Designing a minibinder against a MarR family regulator

The target is a DNA-binding transcriptional regulator of the MarR family from Geosporobacter, or possibly one domain of it. The site is a mostly helical surface where exposed aromatic side chains and a methionine lie among charged residues.

Target sequence: MDEMKLLHQLIDIFKFKENYQHQTSQLQPQDMYTLERIYFHESMRVMDVAKKYHVAPSTLTGIIDRLCKKGFIERIRIEEDRRAVEIKITDKGRGIVQQHMDEDQAFVKNFFDALQEDKRKQFKILLTELVQNINRDKLFELDEEDNS

Starting minibinder, 75 residues long: MTTIQQARQQLEVALETGSEDDEDKAFDLFIEAVEEILAGGSSDEIVQSAKDGAVLLRKYYPGRYEPVRPYFDSL

Predicted complex (target, then binder):
Amino acid sequence: MDEMKLLHQLIDIFKFKENYQHQTSQLQPQDMYTLERIYFHESMRVMDVAKKYHVAPSTLTGIIDRLCKKGFIERIRIEEDRRAVEIKITDKGRGIVQQHMDEDQAFVKNFFDALQEDKRKQFKILLTELVQNINRDKLFELDEEDNS
Amino acid sequence: MTTIQQARQQLEVALETGSEDDEDKAFDLFIEAVEEILAGGSSDEIVQSAKDGAVLLRKYYPGRYEPVRPYFDSL
Repeated sequence: MDEMKLLHQLIDIFKFKENYQHQTSQLQPQDMYTLERIYFHESMRVMDVAKKYHVAPSTLTGIIDRLCKKGFIERIRIEEDRRAVEIKITDKGRGIVQQHMDEDQAFVKNFFDALQEDKRKQFKILLTELVQNINRDKLFELDEEDNS
Repeated sequence: MTTIQQARQQLEVALETGSEDDEDKAFDLFIEAVEEILAGGSSDEIVQSAKDGAVLLRKYYPGRYEPVRPYFDSL
């Protein structure tokens, strides 16, 4: 199997993962990522999320509105500062994040279990080397002199 | 600040630095937090925070989490 076909099949597997997790959560990747960050910190002020993760305020407002509408987070007004809005994960939000993380773990396990143990160890070594040596700045660089 | 809050903050530090020392500190604090809960008197909120912390440890450090899983499963 040539490298082009091999890489396309691998990409298709990762696209399948993304589509599966979108269907189970009904969340776009950016919305899930934001929810996981709120889960990590248990609660966050809206301004802190925007600053910490470099998200435009208008984009973040849309994400928060969608997560609230689905019942995954809730807005809490802080009595000491009525301009401060804190977002807190709900039990439903915890459930969807935990489901997503369980799906990640199952995917990784079953992905590598496609290889027998001795081949899995060899593949992990080679994959680690590949990932560490890829130069992202050169991935799309065309060979100017490759005809020779 | 509770031990579980300290543990979760240290986990964020470990993820940012990638340092084995910071990972060690994070796991030590998590074990301390779980031991405090098992000793009794912890609120439901603290227990939930520790259960959520276990989920985070399993996601980010699955190999290091497995040896200490029995601590968290006892919650």

The binder meets the site with helices 1 and 3. Its leucines gather around the target's Tyr39 and Phe40, while its charged side chains pair with target residues including Glu36, Glu42, Lys52 and Arg94. All structures and binding effects here are computed, so they are plausible estimates rather than measurements. Each round makes one or more substitutions in the incumbent, the best design so far, and is judged against it.

Round 1. On binder helix 3, the substitution is tyrosine 60 to phenylalanine. The tyrosine rests against the target's Phe40 and hydrogen bonds to its Arg37. The change is predicted to be tolerated, with about the same ranking, and the starting design stays. Phenylalanine keeps the ring contact but has no hydroxyl for the hydrogen bond, which suggests that this bond adds little.

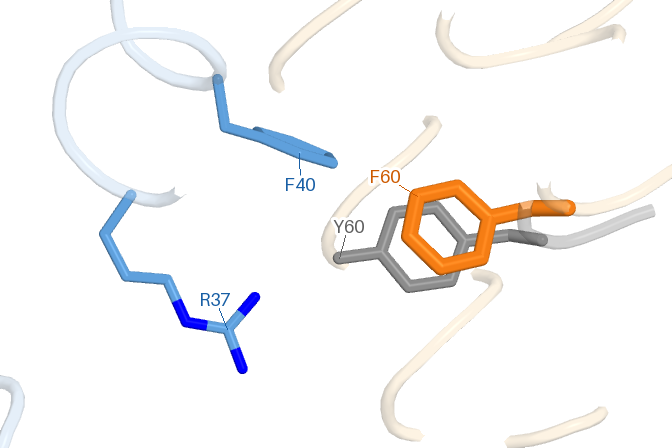
Tyrosine 60 to phenylalanine, with the old side chain in gray, the new one in orange and the target's Arg37 and Phe40 in blue. Throughout, dashed lines are the polar contacts of just the one model drawn; only those that persist from model to model count as bonds in the text.

Round 2. Helix 1 takes two substitutions, glutamate 12 to isoleucine and leucine 15 to arginine. Both old residues touch the target's Phe40, and Glu12 also forms a salt bridge with its Lys52. The pair outperforms the start in silico and becomes the incumbent. Both new side chains still lie against Phe40, and the binder's Glu16 takes over the bridge to Lys52. Among other shifts, binder Lys59 gains a salt bridge to target Asp104, while binder Tyr60 loses its hydrogen bond. Isoleucine and the hydrocarbon stem of arginine may cover the ring better, but neither can be credited separately.

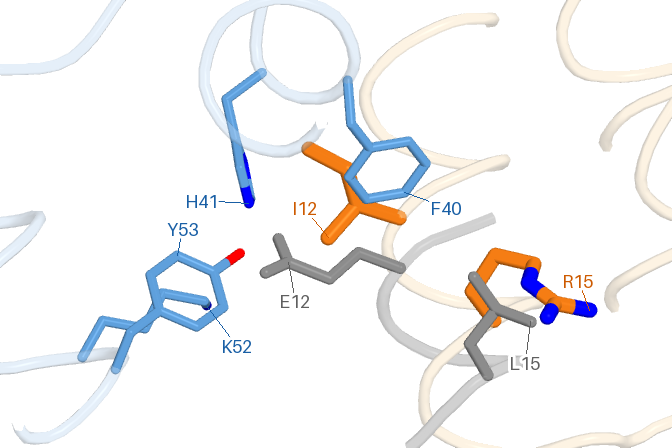
Glutamate 12 to isoleucine and leucine 15 to arginine, with the target's Phe40, His41, Lys52 and Tyr53.

Round 3. Changing glutamate 45 to lysine reverses a charge on helix 3, at a position that only grazes the target's Lys88. Predicted affinity holds about level, and the incumbent stays. The lysine finds no lasting partner, so the position probably lies too far out for its charge to matter.

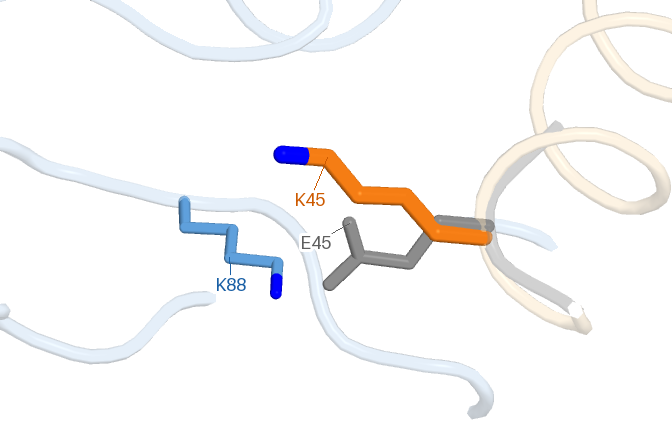
Glutamate 45 to lysine, with the target's Lys88.

Round 4. Further along helix 3 comes aspartate 52 to asparagine. The aspartate leans on the target's Tyr39, hydrogen bonds to it through both backbone and side chain, and forms a salt bridge with target Arg94. The variant ranks far worse and is dropped. It cannot be placed reliably on the target, so its contacts are unknown. Asparagine is nearly the same size but neutral, which points to the lost charge as a likely cause.

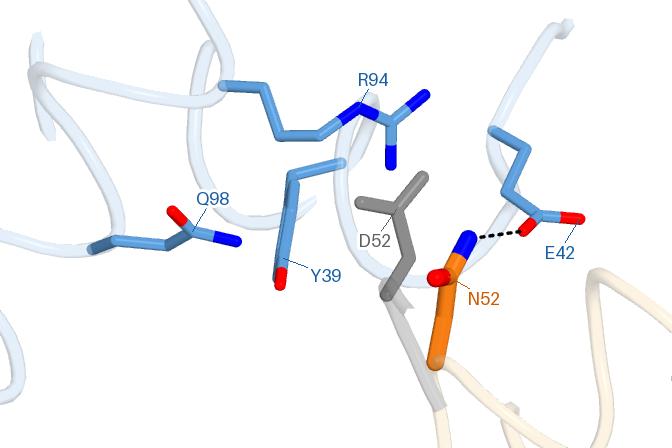
Aspartate 52 to asparagine, among the target's Tyr39, Glu42, Arg94 and Gln98.

Round 5. This round changes glutamine 48 to histidine, where helix 3 lies against the target's Arg94. Predicted affinity falls, so glutamine stays. Histidine makes no consistent contact with the target, although binder Ile12 now reaches target His41 and binder Asp52 hydrogen bonds to target Gln98. A rigid ring may follow the arginine less easily than a flexible glutamine does.

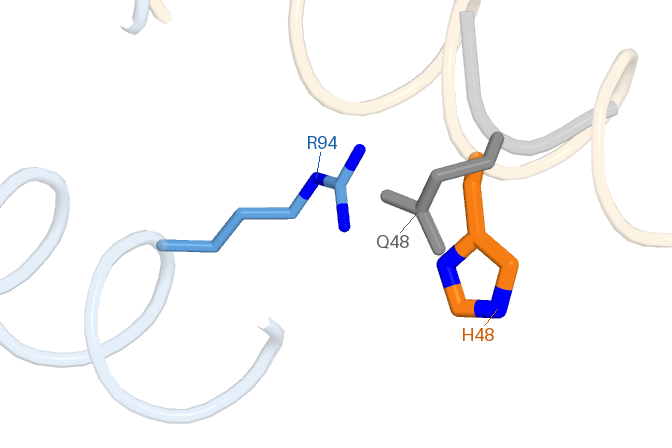
Glutamine 48 to histidine, with the target's Arg94.

Round 6. On helix 1, the substitution is arginine 8 to tyrosine. The arginine donates a hydrogen bond to the backbone of the target's Phe40 and lies along its Glu42 in a salt bridge. The change is predicted to be severely damaging and is discarded. No dependable bound arrangement emerges, plausibly because tyrosine has neither the positive charge nor the spread of hydrogen bond donors that arginine offers.

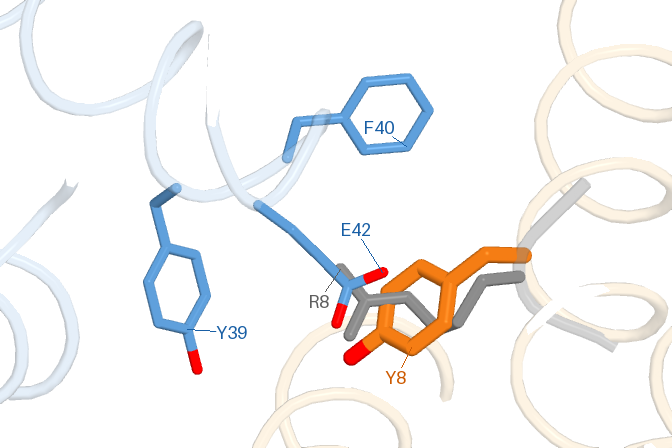
Arginine 8 to tyrosine, laid onto the earlier design's pose, with the target's Tyr39, Phe40 and Glu42.

Round 7. Next is glutamate 45 to asparagine, at the helix 3 position that brushes the target's Lys88. The ranking is essentially unchanged, and glutamate is retained. Asparagine has no stable target contact, though binder Ile12 again touches target His41. With negative, positive and neutral residues faring alike, position 45 appears peripheral.

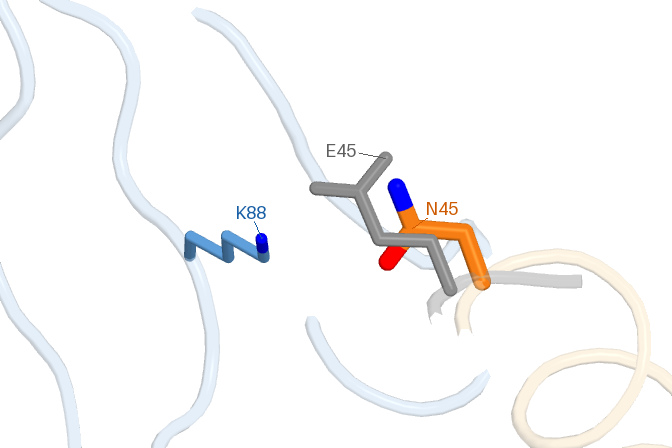
Glutamate 45 to asparagine, with the target's Lys88.

Round 8. Changing leucine 56 to phenylalanine enlarges a helix 3 side chain that sits against the target's Tyr39 and Phe40. Predicted affinity rises, and this variant becomes the incumbent. The new ring keeps both contacts and extends to target Met101, which binder Val55 now touches too, while binder Ile12 meets target His41. Some polar contacts disappear, including the backbone hydrogen bonds of binder Asp52 and Arg58 and the bridge from binder Lys59 to target Asp104. Fuller packing on the hydrophobic patch seems to outweigh them.

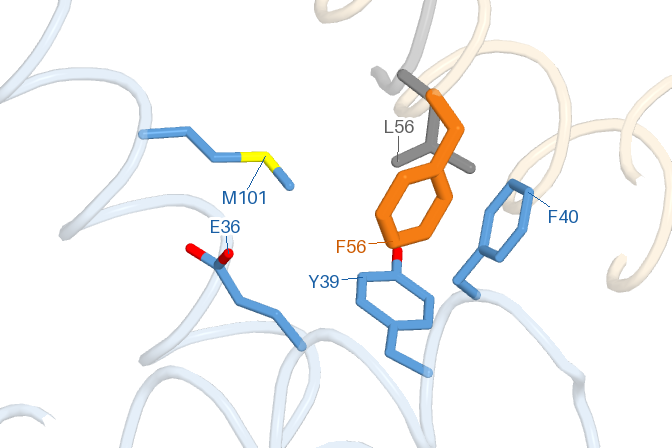
Leucine 56 to phenylalanine, with the target's Glu36, Tyr39, Phe40 and Met101.

Round 9. The substitution arginine 8 to glutamate replaces the helix 1 residue that pairs with the target's Glu42 and hydrogen bonds to the backbone of its Phe40. It underperforms by a wide margin in silico and is set aside. The prediction yields no trustworthy complex. Glutamate cannot donate that hydrogen bond and would probably repel Glu42, and together with round 6 this suggests a need for a positively charged donor.

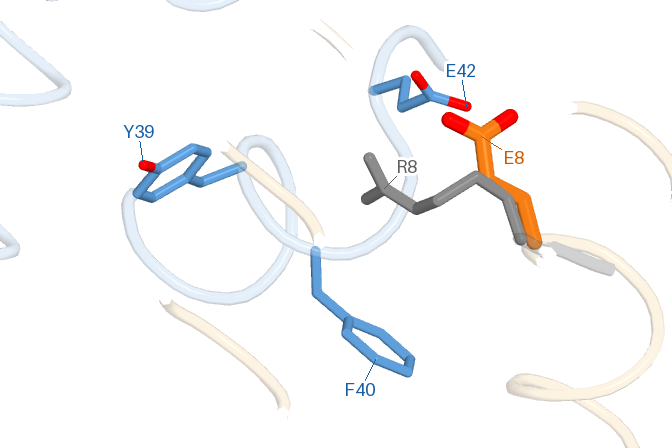
Arginine 8 to glutamate, overlaid on the earlier design's pose, with the target's Tyr39, Phe40 and Glu42.

Round 10. Two substitutions arrive together, leucine 11 to isoleucine on helix 1 and lysine 59 to asparagine on helix 3. The leucine contacts the target's Phe40, while the lysine bridges to its Glu36 and lies across its Met101. The pair ranks far worse, and neither is kept. With the binder's placement uncertain, contacts cannot explain the drop. Isoleucine branches closer to the backbone and asparagine is much shorter than lysine, so either could disturb the packing.

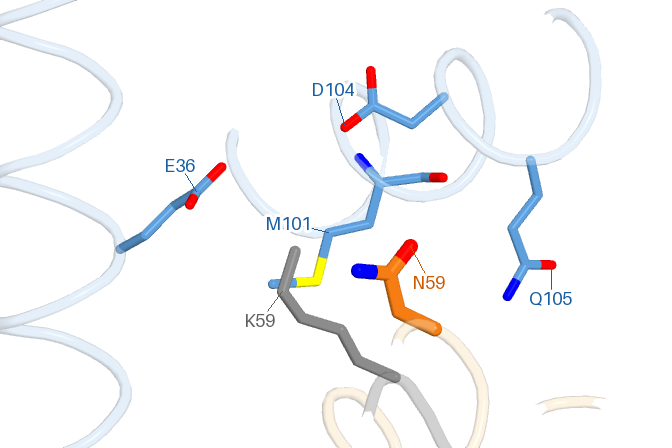
Lysine 59 to asparagine, with the target's Glu36, Met101, Asp104 and Gln105.

Round 11. This round combines leucine 11 to glutamate with phenylalanine 56 to tryptophan. Both old residues touch the target's Phe40, and Phe56 also meets its Tyr39 and Met101. Predicted affinity falls steeply, leaving the incumbent in place. There is no reliable pose to inspect. A charge beside the target's ring could be costly to bury, and tryptophan could crowd the patch, but their effects cannot be separated.

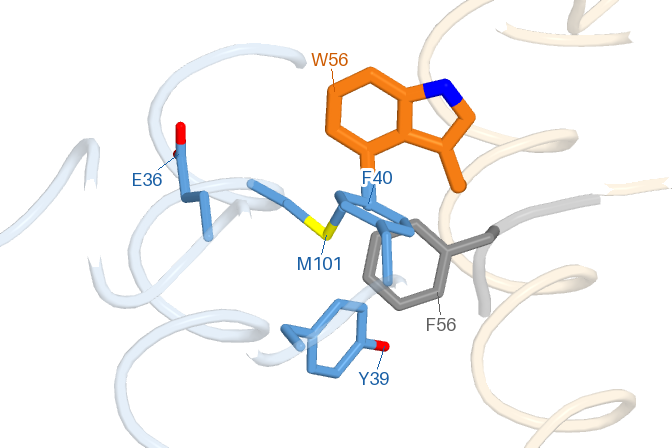
Phenylalanine 56 to tryptophan, with the target's Glu36, Tyr39, Phe40 and Met101.

Round 12. On helix 1, arginine 15 to glycine alters a position that flanks the target's Phe40. The change is predicted to impair binding and is not carried forward. Glycine, having no side chain, makes no persistent target contact. It probably leaves the ring less covered, and its flexibility may also destabilize the helix.

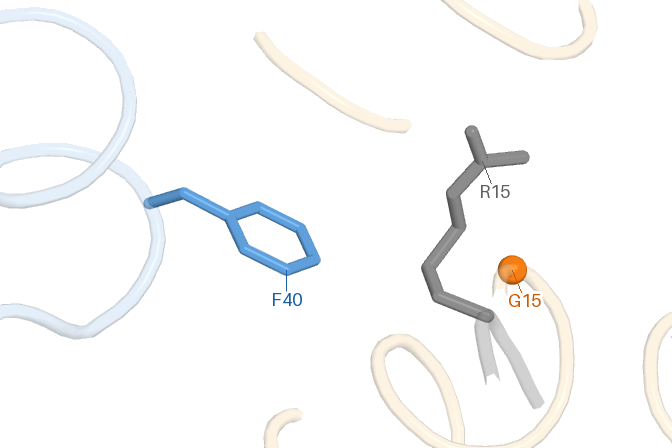
Arginine 15 to glycine, with the target's Phe40.

Round 13. Here arginine 15 to asparagine accompanies phenylalanine 56 to tryptophan. The arginine rests on the target's Phe40, and the phenylalanine on its Tyr39, Phe40 and Met101. The combination underperforms heavily in silico and is dropped. Yet all those contacts survive, and tryptophan also reaches target Glu36, so the contacts do not explain the result. Both designs with Trp56 rank far worse, which casts suspicion on its bulk, but it is not tested alone.

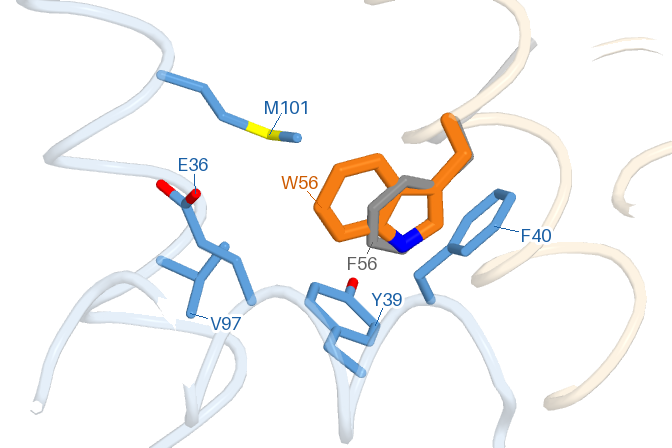
Phenylalanine 56 to tryptophan, among the target's Glu36, Tyr39, Phe40, Val97 and Met101.

Round 14. The substitution aspartate 52 to asparagine returns, now with Phe56 one turn away on the binder's helix 3. The aspartate sits against the target's Tyr39 and Arg94, hydrogen bonding to the first and forming a salt bridge with the second. Predicted affinity again falls sharply, and aspartate stays. As in round 4, no convincing complex is found, strengthening the inference that the negative charge matters.

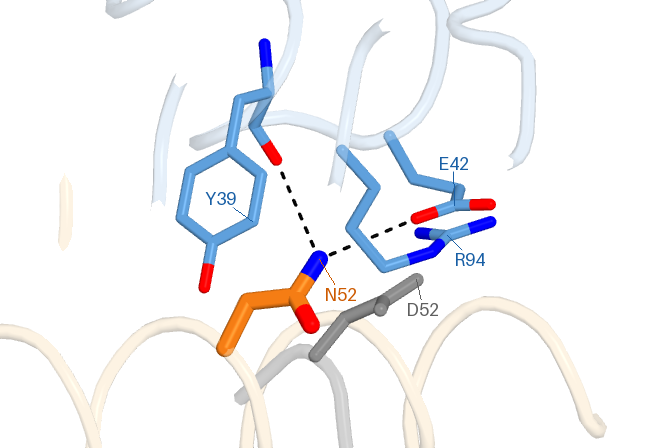
Aspartate 52 to asparagine, with the target's Tyr39, Glu42 and Arg94.

Round 15. Changing leucine 11 to tryptophan puts an aromatic side chain where helix 1 meets the target's Phe40. It is predicted to be highly damaging, so leucine remains. The variant has no well-defined position on the target. The space may suit a leucine too closely to admit a double ring, a reading consistent with the paired substitutions of rounds 10 and 11.

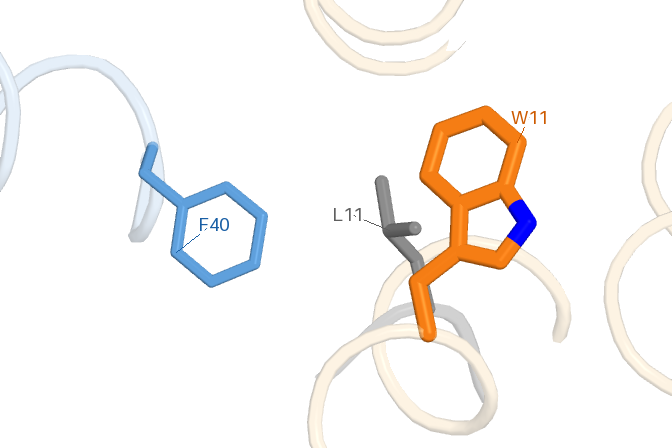
Leucine 11 to tryptophan, laid onto the earlier design's pose, with the target's Phe40.

Round 16. On helix 3, serine 49 to threonine adds a methyl group to a residue that hydrogen bonds to the target's Glu42. The variant ranks far worse and is discarded. Threonine keeps the hydrogen bond and also presses against Glu42, so no lost contact accounts for the drop. The methyl group may crowd this spot, or its branching may suit the helix poorly.

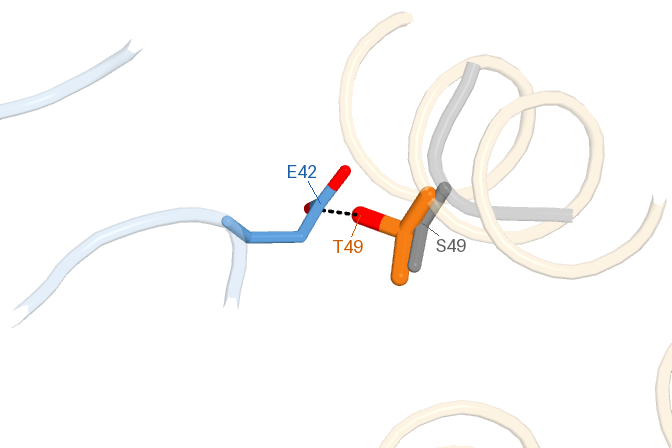
Serine 49 to threonine, with the target's Glu42.

Round 17. The substitution glutamate 16 to aspartate keeps the charge of the helix 1 residue that pairs with the target's Lys52. It underperforms in silico, and glutamate is retained. The salt bridge is still present, leaving the cause unclear. Perhaps the shorter side chain reaches the lysine with poorer geometry, and aspartate is generally less favorable in a helix.

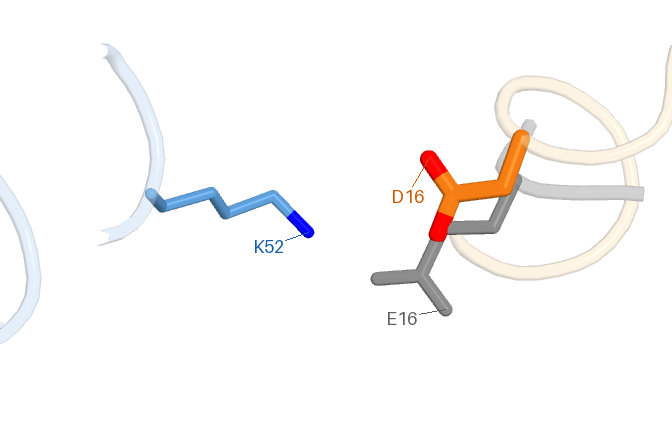
Glutamate 16 to aspartate, with the target's Lys52.

Round 18. On helix 3, lysine 59 to tyrosine replaces a residue that forms a salt bridge with the target's Glu36 and touches its Met101. The change is predicted to improve binding, and the variant becomes the incumbent. Tyrosine gives up the bridge but lies against target Met101, Asp104 and Gln105, and hydrogen bonds to Asp104. A broad ring with a polar tip probably suits this border between hydrophobic and polar surface.

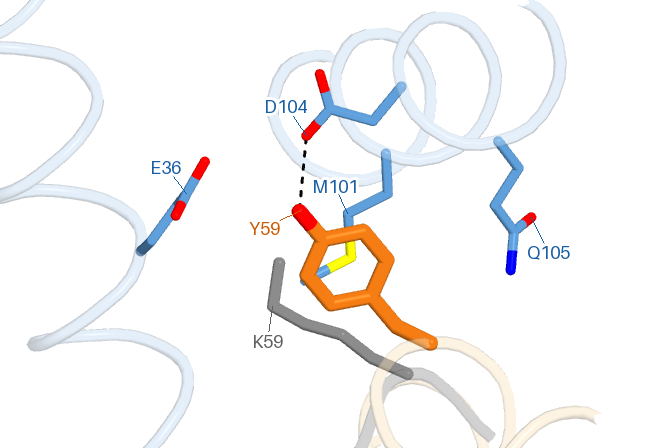
Lysine 59 to tyrosine, with the target's Glu36, Met101, Asp104 and Gln105.

The best design overall is the one from round 18. It carries glutamate 12 to isoleucine, leucine 15 to arginine, leucine 56 to phenylalanine and lysine 59 to tyrosine. It ranks far better than the start, and its interface is predicted with confidence.

Final sequence: MTTIQQARQQLIVARETGSEDDEDKAFDLFIEAVEEILAGGSSDEIVQSAKDGAVFLRYYYPGRYEPVRPYFDSL

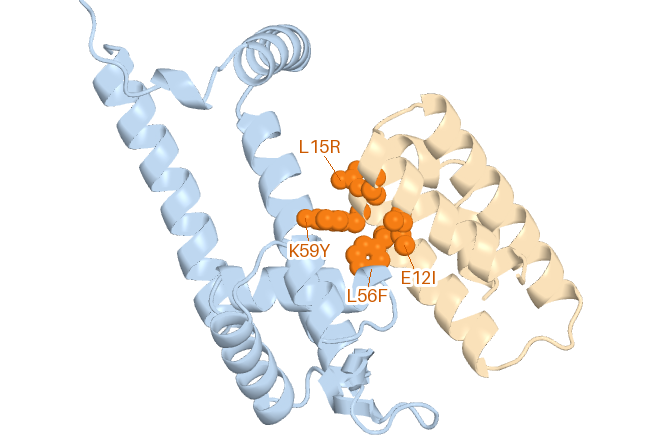
The whole final complex, with the target in pale blue, the binder in pale orange and the side chains that differ from the start as orange spheres.

For this target, the predictions favor a close-fitting cover over its Tyr39, Phe40 and Met101. On the binder, that means phenylalanine at 56 to span the patch, valine beside it at 55, and tyrosine at 59 to extend the packing toward target Asp104. Binder Leu11, Ile12, a long side chain at 15 and an aromatic ring at 60 surround the target's Phe40. Tyrosine and phenylalanine serve about equally at 60 in the starting design, and position 45 is indifferent to the charges tried.

Around that core, the predictions favor precisely matched polar partners: binder Arg8 and a small Ser49 for target Glu42, a negatively charged Asp52 and a flexible Gln48 for target Arg94, and Glu16 rather than the shorter aspartate for target Lys52. They argue against giving up the charge at binder positions 8 or 52, adding bulk at 11 or 49, or removing the side chain at 15. Tryptophan at 56 also looks best avoided, though that evidence comes only from paired substitutions.